User: What surface of the target, a Pseudomonadota adenylate kinase, does this 80-residue minibinder cover?

Target: MDLTRTLVIGNSGSGKSWLAERIAVHSGAAYVDLDLIHWLPGGYDVARERSEAIRLVQLAAEADRWVIEGIYGWLVNEVLADASALFWLCLDESECVANIRRRGVRRNGSLEAFDALQEWTTTYRSRTGSSSYVAHRTIFDRFSGDKKILLSRDAVTEFVGQLPL

Starting binder: MSDDDDDSSSSESSEIVETLRQLFKLLLRLQAIFLRAAYLASGEDYDDDDDSDDSSSSRFKQLTNIFFDILLEVEKAAER

A model of the two together, with the target as the first chain:
């Protein structure tokens, strides 16, 4: 599997950052979290202007080696043709919520934001838009390069343990 | 106006923007170096999508976000 330019998609709580960081270390690649492109600094409440976000993700994809991860299918689509590999972390929503709960409320987070994230996470298969199960499935089905679905936390950790050095 | 001011001061502004693009790519390569160091230091604690505690990865995410804003502001200034 050619991991030179890798996309990682999936729901909140699915372990995208954990997997993406380890692929980036393995490949000697830049690591880009799409949350940093989608949101303005200072909070998750204010989205960056769409054309600016598109410009930034395209700039990140100009690197020779990269791992880009996120939930935002509309940004993933902008660089899908440039990717060599695609991972979809398609865990059950209950496992995603369990992962979020195990972490608890972050030091600087609010209980309200923590509860809202858990509720939103449960809607993966029912919600619409580019951060949904249907959108991620569509991206995965369209991708013609090397791709893999990971269905559980154990599958993700097993894959990482098999990465060649 | 010089020939380079036809649309958006494209000659001088393009050089500035290209330099910032190169600096951004260098920042990403530095991030990869520090990510490797943080990976070697961190445990195998499986996390959600955001490992934003006090890790080296979290600090580089903050730097990257600040640099995105700087780059975009400079590009806007170059457009005039």

Model: Its two helices cover a hydrophobic stretch including the target's Val25, Tyr31, Val32, Leu36, Leu56 and Leu59, bordered by charged residues. An acidic binder loop lies near target Trp18. Structures and outcomes here all come from prediction, with nothing measured in a lab.

User: What do the binder substitutions Arg29His and Asp48Gln do? Arg29 forms a salt bridge with target Asp64, while Asp48 has no regular partner.

Model: Computed binding is essentially unchanged, so the start remains the parent, the best design so far. Neither new residue holds a contact, suggesting that the bridge is dispensable.

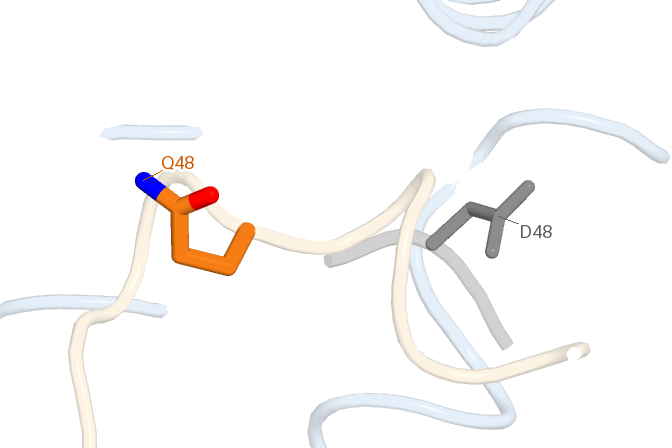
Asp48Gln, with no target residue near enough to draw; close-ups show old side chains gray, new ones orange and target residues blue. Each close-up shows one of several predicted models, with close polar atoms joined by dashes; the text goes by what most predictions agree on, which may be fewer bonds.

User: And Asp50Gln with Phe68Trp? Asp50 grazes target Ser17 and Arg106; Phe68 rests on target Leu36, Ile37 and Leu56.

Model: The design ranks about level, and the parent stays. Trp68 adds target Val32 to those contacts and Gln50 meets target Trp18, but the binder shifts and sheds contacts elsewhere, perhaps cancelling any benefit.

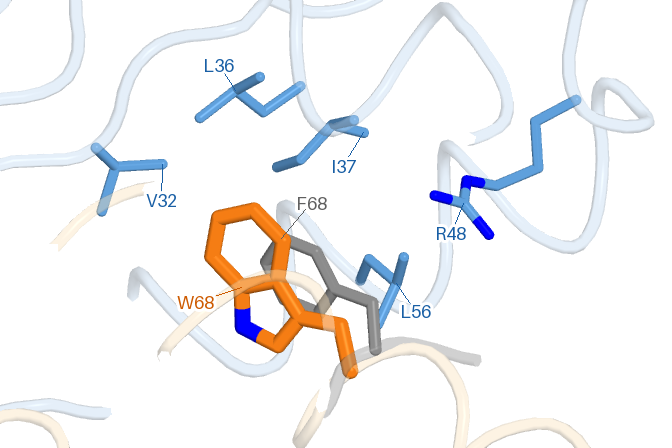
Phe68Trp among target Val32, Leu36, Ile37 and Leu56.

User: What about Leu35Ile and Lys61Ala? Leu35 touches target Glu21, Val25 and Tyr31. Lys61 contacts target Leu36, hydrogen-bonds to Tyr31 and pairs with Asp33.

Model: The prediction hardly moves, so neither is kept. Both new residues only brush the target. Lysine's polar bonds may be worth little when water competes for them.

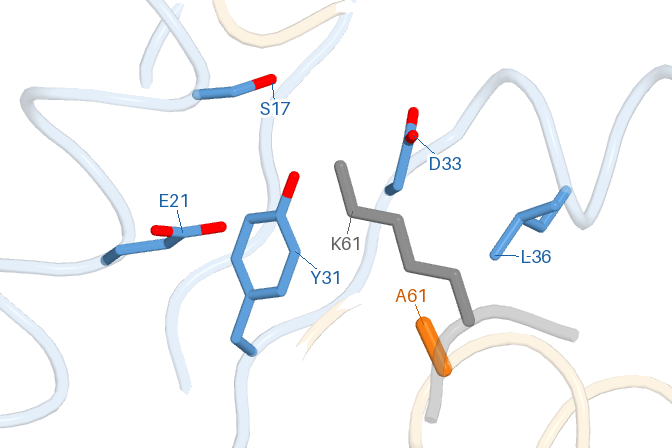
Lys61Ala near target Tyr31, Asp33 and Leu36.

User: Take Phe24Met, Leu28Phe, Ala32Gly and Asp45Gly. Phe24 lies on target Leu59, and Leu28 on target Ala30 and Val32. Ala32 skims target Ala29 and Ala30, and Asp45 skims target Trp18.

Model: Computed binding goes down, and no reliable pose emerges. Altered packing or a helix loosened by glycine could be responsible.

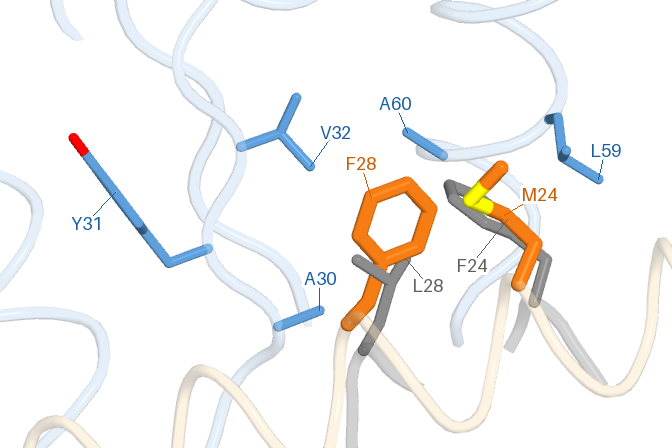
Leu28Phe and Phe24Met beside target Ala30, Val32 and Leu59.

User: How do Leu28Ile, Ala32Leu, Glu75Asp and Lys76Arg fare? Besides the Leu28 and Ala32 contacts, this involves salt bridges from Glu75 to target Arg55 and from Lys76 to target Glu52.

Model: They are predicted to destabilize the complex, leaving its arrangement uncertain. Charges are preserved, so side-chain shape or reach is the likelier problem.

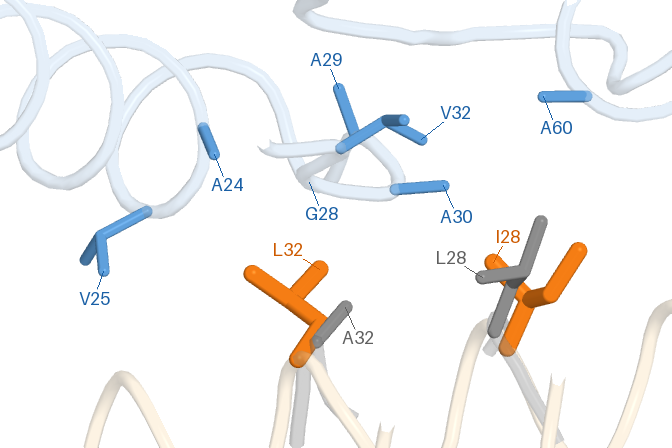
Ala32Leu and Leu28Ile near target Val25, Ala29, Ala30 and Val32.

User: And Leu28Phe, Asp45Ala, Lys61Gly and Glu75Gln, where the old residues touch target Val32, Trp18, Tyr31 and Arg55 respectively?

Model: This is a predicted loss, without a dependable pose. Phenylalanine may fit poorly at 28, but a helical glycine and the removed charges are also suspects.

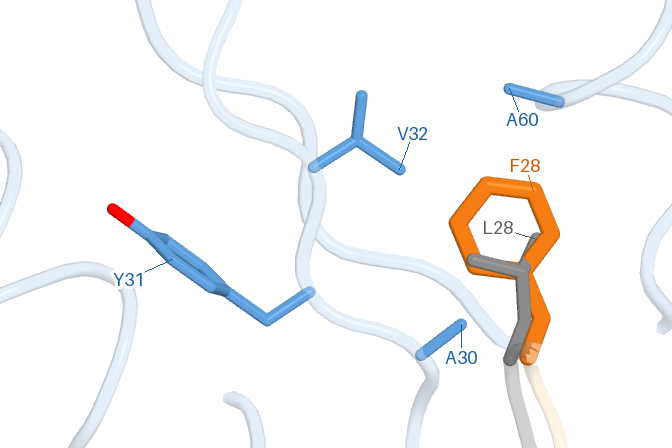
Leu28Phe against target Ala30, Tyr31, Val32 and Ala60.

User: What about Tyr46Arg and Leu72Val? Tyr46 lies against target Trp18, Arg153 and Thr157, and Leu72 against target Arg48, Glu52 and Leu56.

Model: Computed binding goes up, making this the parent. Arg46 makes a backbone hydrogen bond to target Arg22, Val72 keeps target Glu52 and Leu56, and binder Leu28 gains target Ala60. The smaller valine may let the helices settle better, though neither substitution is isolated.

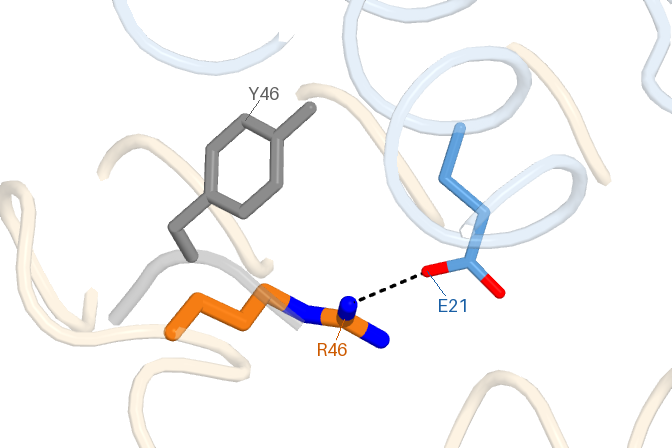
Tyr46Arg near target Glu21, with the old binder laid onto the new pose.

User: And Asp50Gln with Asp54Ala? Asp50 now pairs with target Arg103, while Asp54 grazes target Arg107.

Model: There is no real predicted change, and the parent stands. Both contacts vanish, so these loop charges probably contribute little.

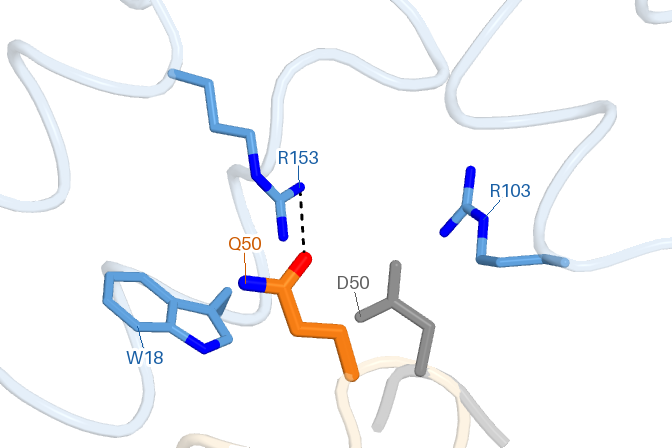
Asp50Gln near target Trp18, Arg103 and Arg153.

User: How about Leu28Gly and Asp53Pro? Leu28 sits against target Ala30, Val32 and Ala60; Asp53 has no lasting contact.

Model: The design ranks lower and cannot be placed with confidence. Glycine removes a hydrophobic anchor and weakens helices, making it the likelier cause, though proline could distort the loop.

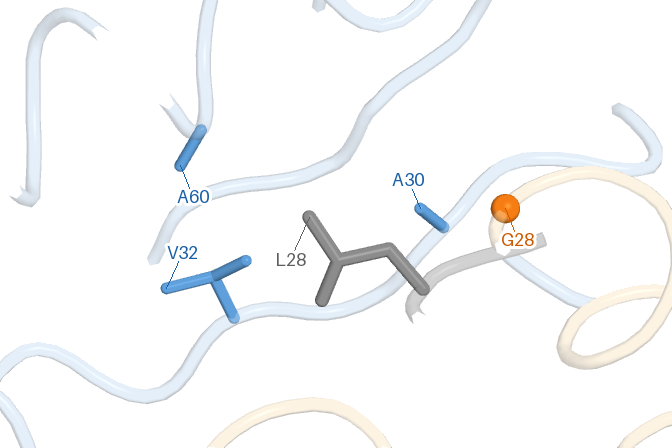
Leu28Gly facing target Ala30, Val32 and Ala60.

User: What of Arg21Glu and Gln31Leu? Arg21 leans on target Leu59, and Gln31 hydrogen-bonds to the backbone of target Tyr31.

Model: The pair is predicted to destabilize the complex. Glu21 keeps target Leu59 and gains a bridge to Arg55, but Leu31 loses touch. Leucine's side chain cannot hydrogen-bond to the target's strand, which may outweigh the new bridge.

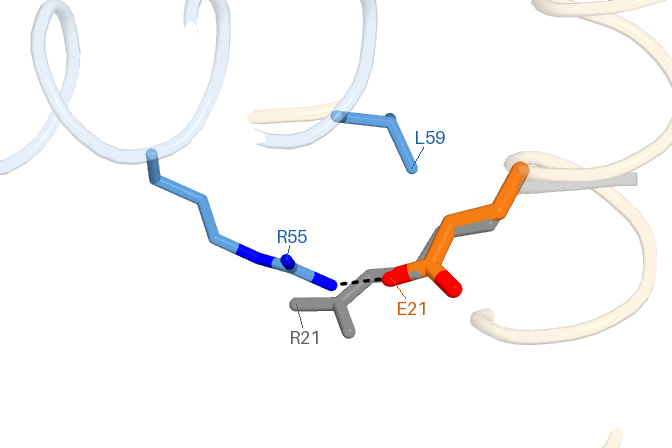
Arg21Glu beside target Arg55 and Leu59.

User: And Phe68Met with Asp69Thr? Phe68 covers target Leu36, Ile37 and Leu56, and Asp69 touches target Pro41.

Model: That is a predicted gain, and both carry forward. Met68 keeps all three partners, while Thr69 retains target Pro41 and hydrogen-bonds to Arg48. Flexible methionine may mould to the patch, and threonine offers both a methyl group and a hydroxyl; either could matter.

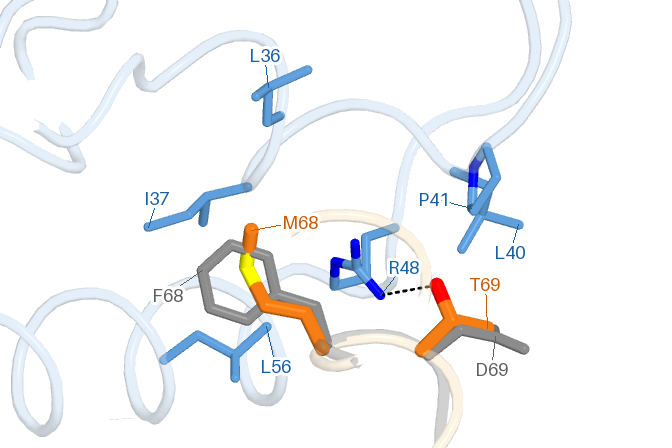
Phe68Met and Asp69Thr with target Leu36, Ile37, Pro41, Arg48 and Leu56.

User: Consider Leu35Ile, Tyr39Ile, Asp48Ser and Asp50Ser. Leu35 touches target Glu21 and Val25, Tyr39 touches target Val25, Asp48 brushes target Arg153, and Asp50 is now unengaged.

Model: The design ranks higher and becomes the parent. Ile35 adds target Tyr31 and Ile39 moves onto target Arg22, while the serines make little contact. Compact hydrophobic side chains may suit this target helix, although Leu35Ile brought no gain alongside Lys61Ala, and reduced loop charge could contribute.

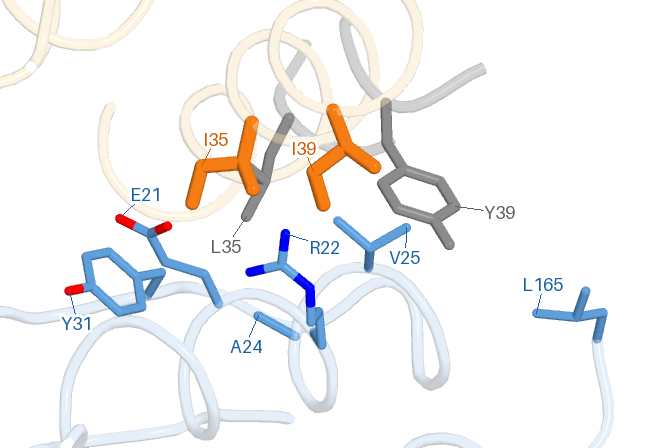
Leu35Ile and Tyr39Ile along target Glu21, Arg22, Val25 and Tyr31.

User: What about Ala32Pro and Thr69Glu? Ala32 skims target Ala24, Val25 and Ala29; Thr69 has its contacts with target Pro41 and Arg48.

Model: Computed binding holds steady, so the parent is retained. Pro32 presses on target Ala24 and Val25, while Glu69 keeps only target Pro41. Added packing may offset the lost hydrogen bond, or neither may matter much.

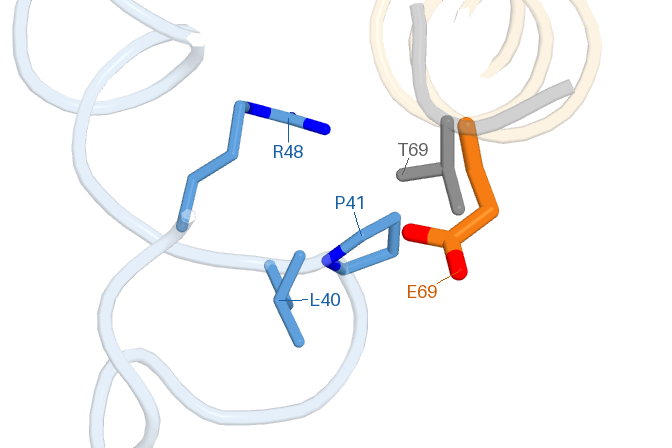
Thr69Glu near target Leu40, Pro41 and Arg48.

User: And Leu28Phe, Asn65Val, Thr69Ile and Val72Leu? Leu28 touches target Ala30, Val32 and Ala60. Asn65 hydrogen-bonds to the backbone of target Leu36 and Trp39, Thr69 bonds to target Arg48, and Val72 meets target Glu52 and Leu56.

Model: Computed binding goes down sharply. The binder shifts, Phe28 loses target Ala60, and Val65 and Ile69 cannot make the former hydrogen bonds. Leu72 trades target Glu52 for Arg55. Extra bulk and lost polar anchoring probably disturb the fit.

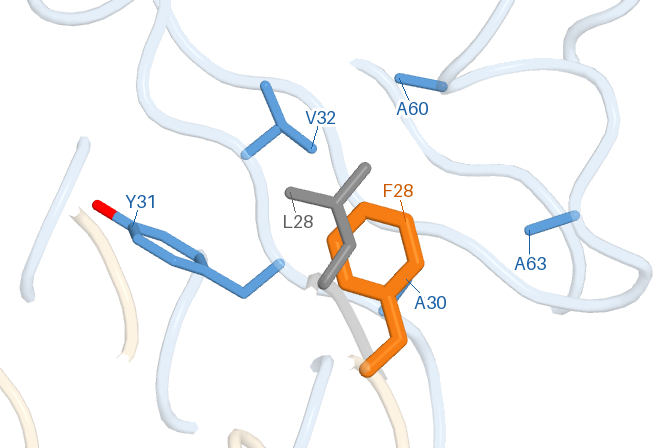
Leu28Phe by target Ala30, Val32, Ala60 and Ala63.

User: How do Ile35Leu and Ser48Asp compare? Ile35 spans target Glu21, Val25 and Tyr31, and Ser48 grazes target Trp18.

Model: They rank lower than the parent. Leu35 loses target Val25 and Asp48 finds no partner; new polar bonds from binder Gln31 and Lys61 apparently do not compensate. Isoleucine's branching may fit better here, but the loop substitution could also be responsible.

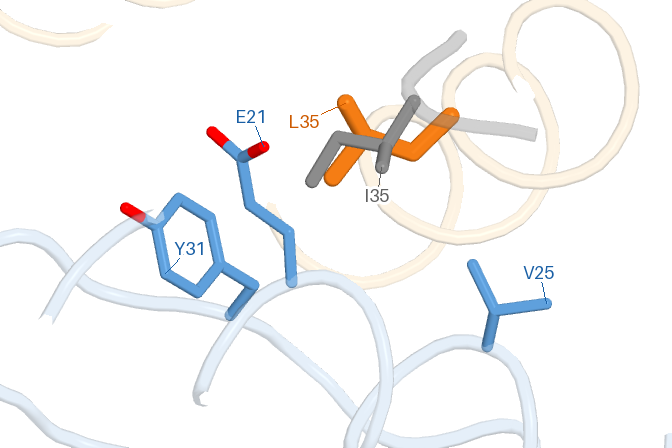
Ile35Leu beside target Glu21, Val25 and Tyr31.

User: Take Leu28Gly, Arg29Lys, Arg46Lys and Asn65Arg. Leu28 and Arg29 both touch target Ala30, Arg46 now lies on target Trp18, Arg153 and Thr157, and Asn65 bonds to the target's backbone.

Model: The predicted loss is large, and the pose moves. Gly28 and Lys29 only skim the target, Lys46 disengages, and Arg65 gives up the backbone bonds while approaching the like-charged target Arg48. Lost packing and repulsion could both contribute.

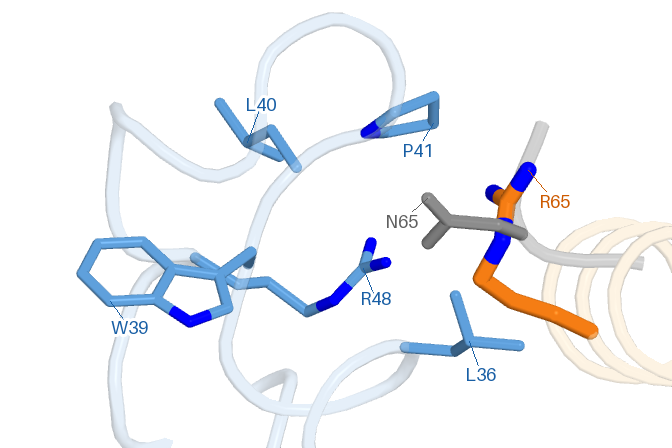
Asn65Arg near target Leu36, Trp39, Pro41 and Arg48.

User: What about Leu28Met, Arg46Lys, Asn65Thr and Met68Gln? The first three start from those same contacts, and Met68 covers target Leu36, Ile37 and Leu56.

Model: They are predicted to destabilize the complex greatly. In a shifted pose, Met28 retains only target Ala30, Thr65 loses the backbone bonds, and Lys46 makes only glancing contact. Gln68 leaves target Leu36 and Ile37, bonding to Leu56's backbone instead. A polar amide probably suits this hydrophobic patch poorly, though it is not isolated.

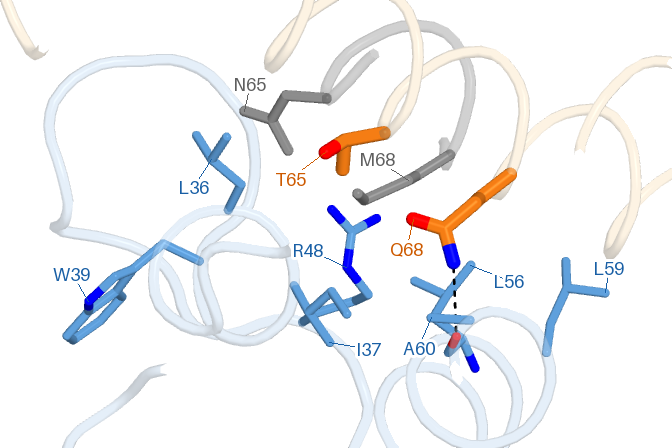
Met68Gln and Asn65Thr around target Leu36, Ile37, Trp39 and Leu56.

User: And Leu28Gly, Arg46Tyr, Ser48Asp and Ser50Asp? Leu28 rests on target Val32 and its neighbours, Arg46 and Ser48 reach target Trp18, and Ser50 is free.

Model: The design ranks far lower, with no trustworthy pose. The loop substitutions restore starting residues, so losing Leu28 is a natural suspect, although the reversions may add to the cost.

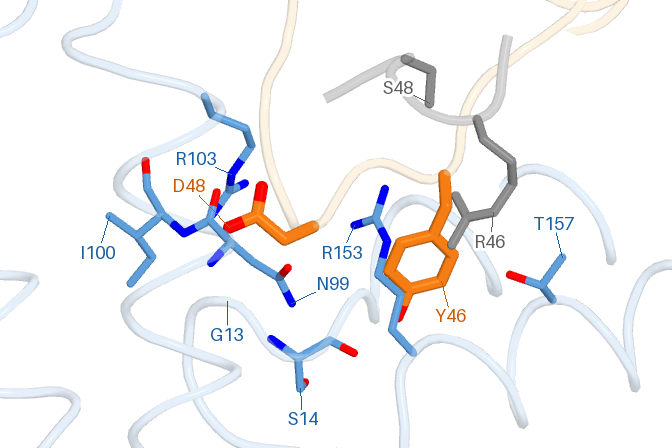
Arg46Tyr and Ser48Asp near target Arg103, Arg153 and Thr157, with the variant laid onto the parent's pose.

User: Which design is best overall?

Model: The one carrying Leu35Ile, Tyr39Ile, Tyr46Arg, Asp48Ser, Asp50Ser, Phe68Met, Asp69Thr and Leu72Val. It ranks far higher than the start, with a confidently predicted interface.

Final binder: MSDDDDDSSSSESSEIVETLRQLFKLLLRLQAIFIRAAILASGEDRDSDSDSDDSSSSRFKQLTNIFMTILVEVEKAAER

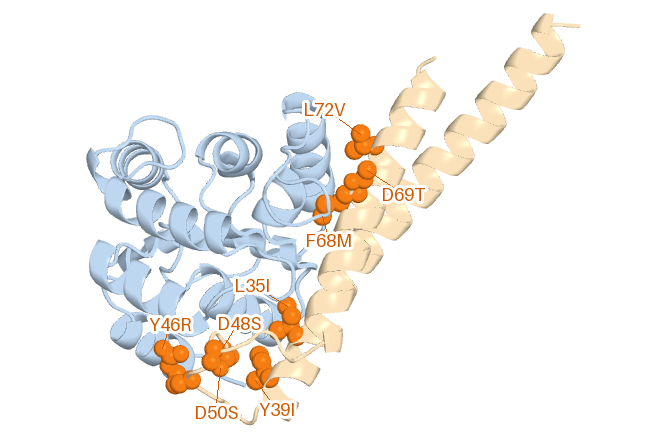
The final complex, with the target pale blue, the binder pale orange and side chains differing from the start as orange spheres.

User: What does this target want from a binder?

Model: The predictions favor a close hydrophobic fit. On the binder's first helix, that means Leu28 against target Ala30, Val32 and Ala60, Phe24 over target Leu56 and Leu59, and isoleucines at 35 and 39 along target Glu21 to Val25. Every design replacing Leu28 ranks lower, though none changes it alone.

On the second helix, they favor a hydrophobic residue such as Met68 over target Leu36, Ile37 and Leu56, a small Val72, and Asn65 bonding to the target's backbone. Thr69 and the loop's Arg46 belong to improved designs, without individual credit. Salt bridges at binder positions 29 and 50 seem dispensable.

The predictions argue against glycine in the helices, reshaping position 28, a polar side chain at 68, and giving up the hydrogen-bonding side chains at 31 and 65, all inferred from substitutions made in combination.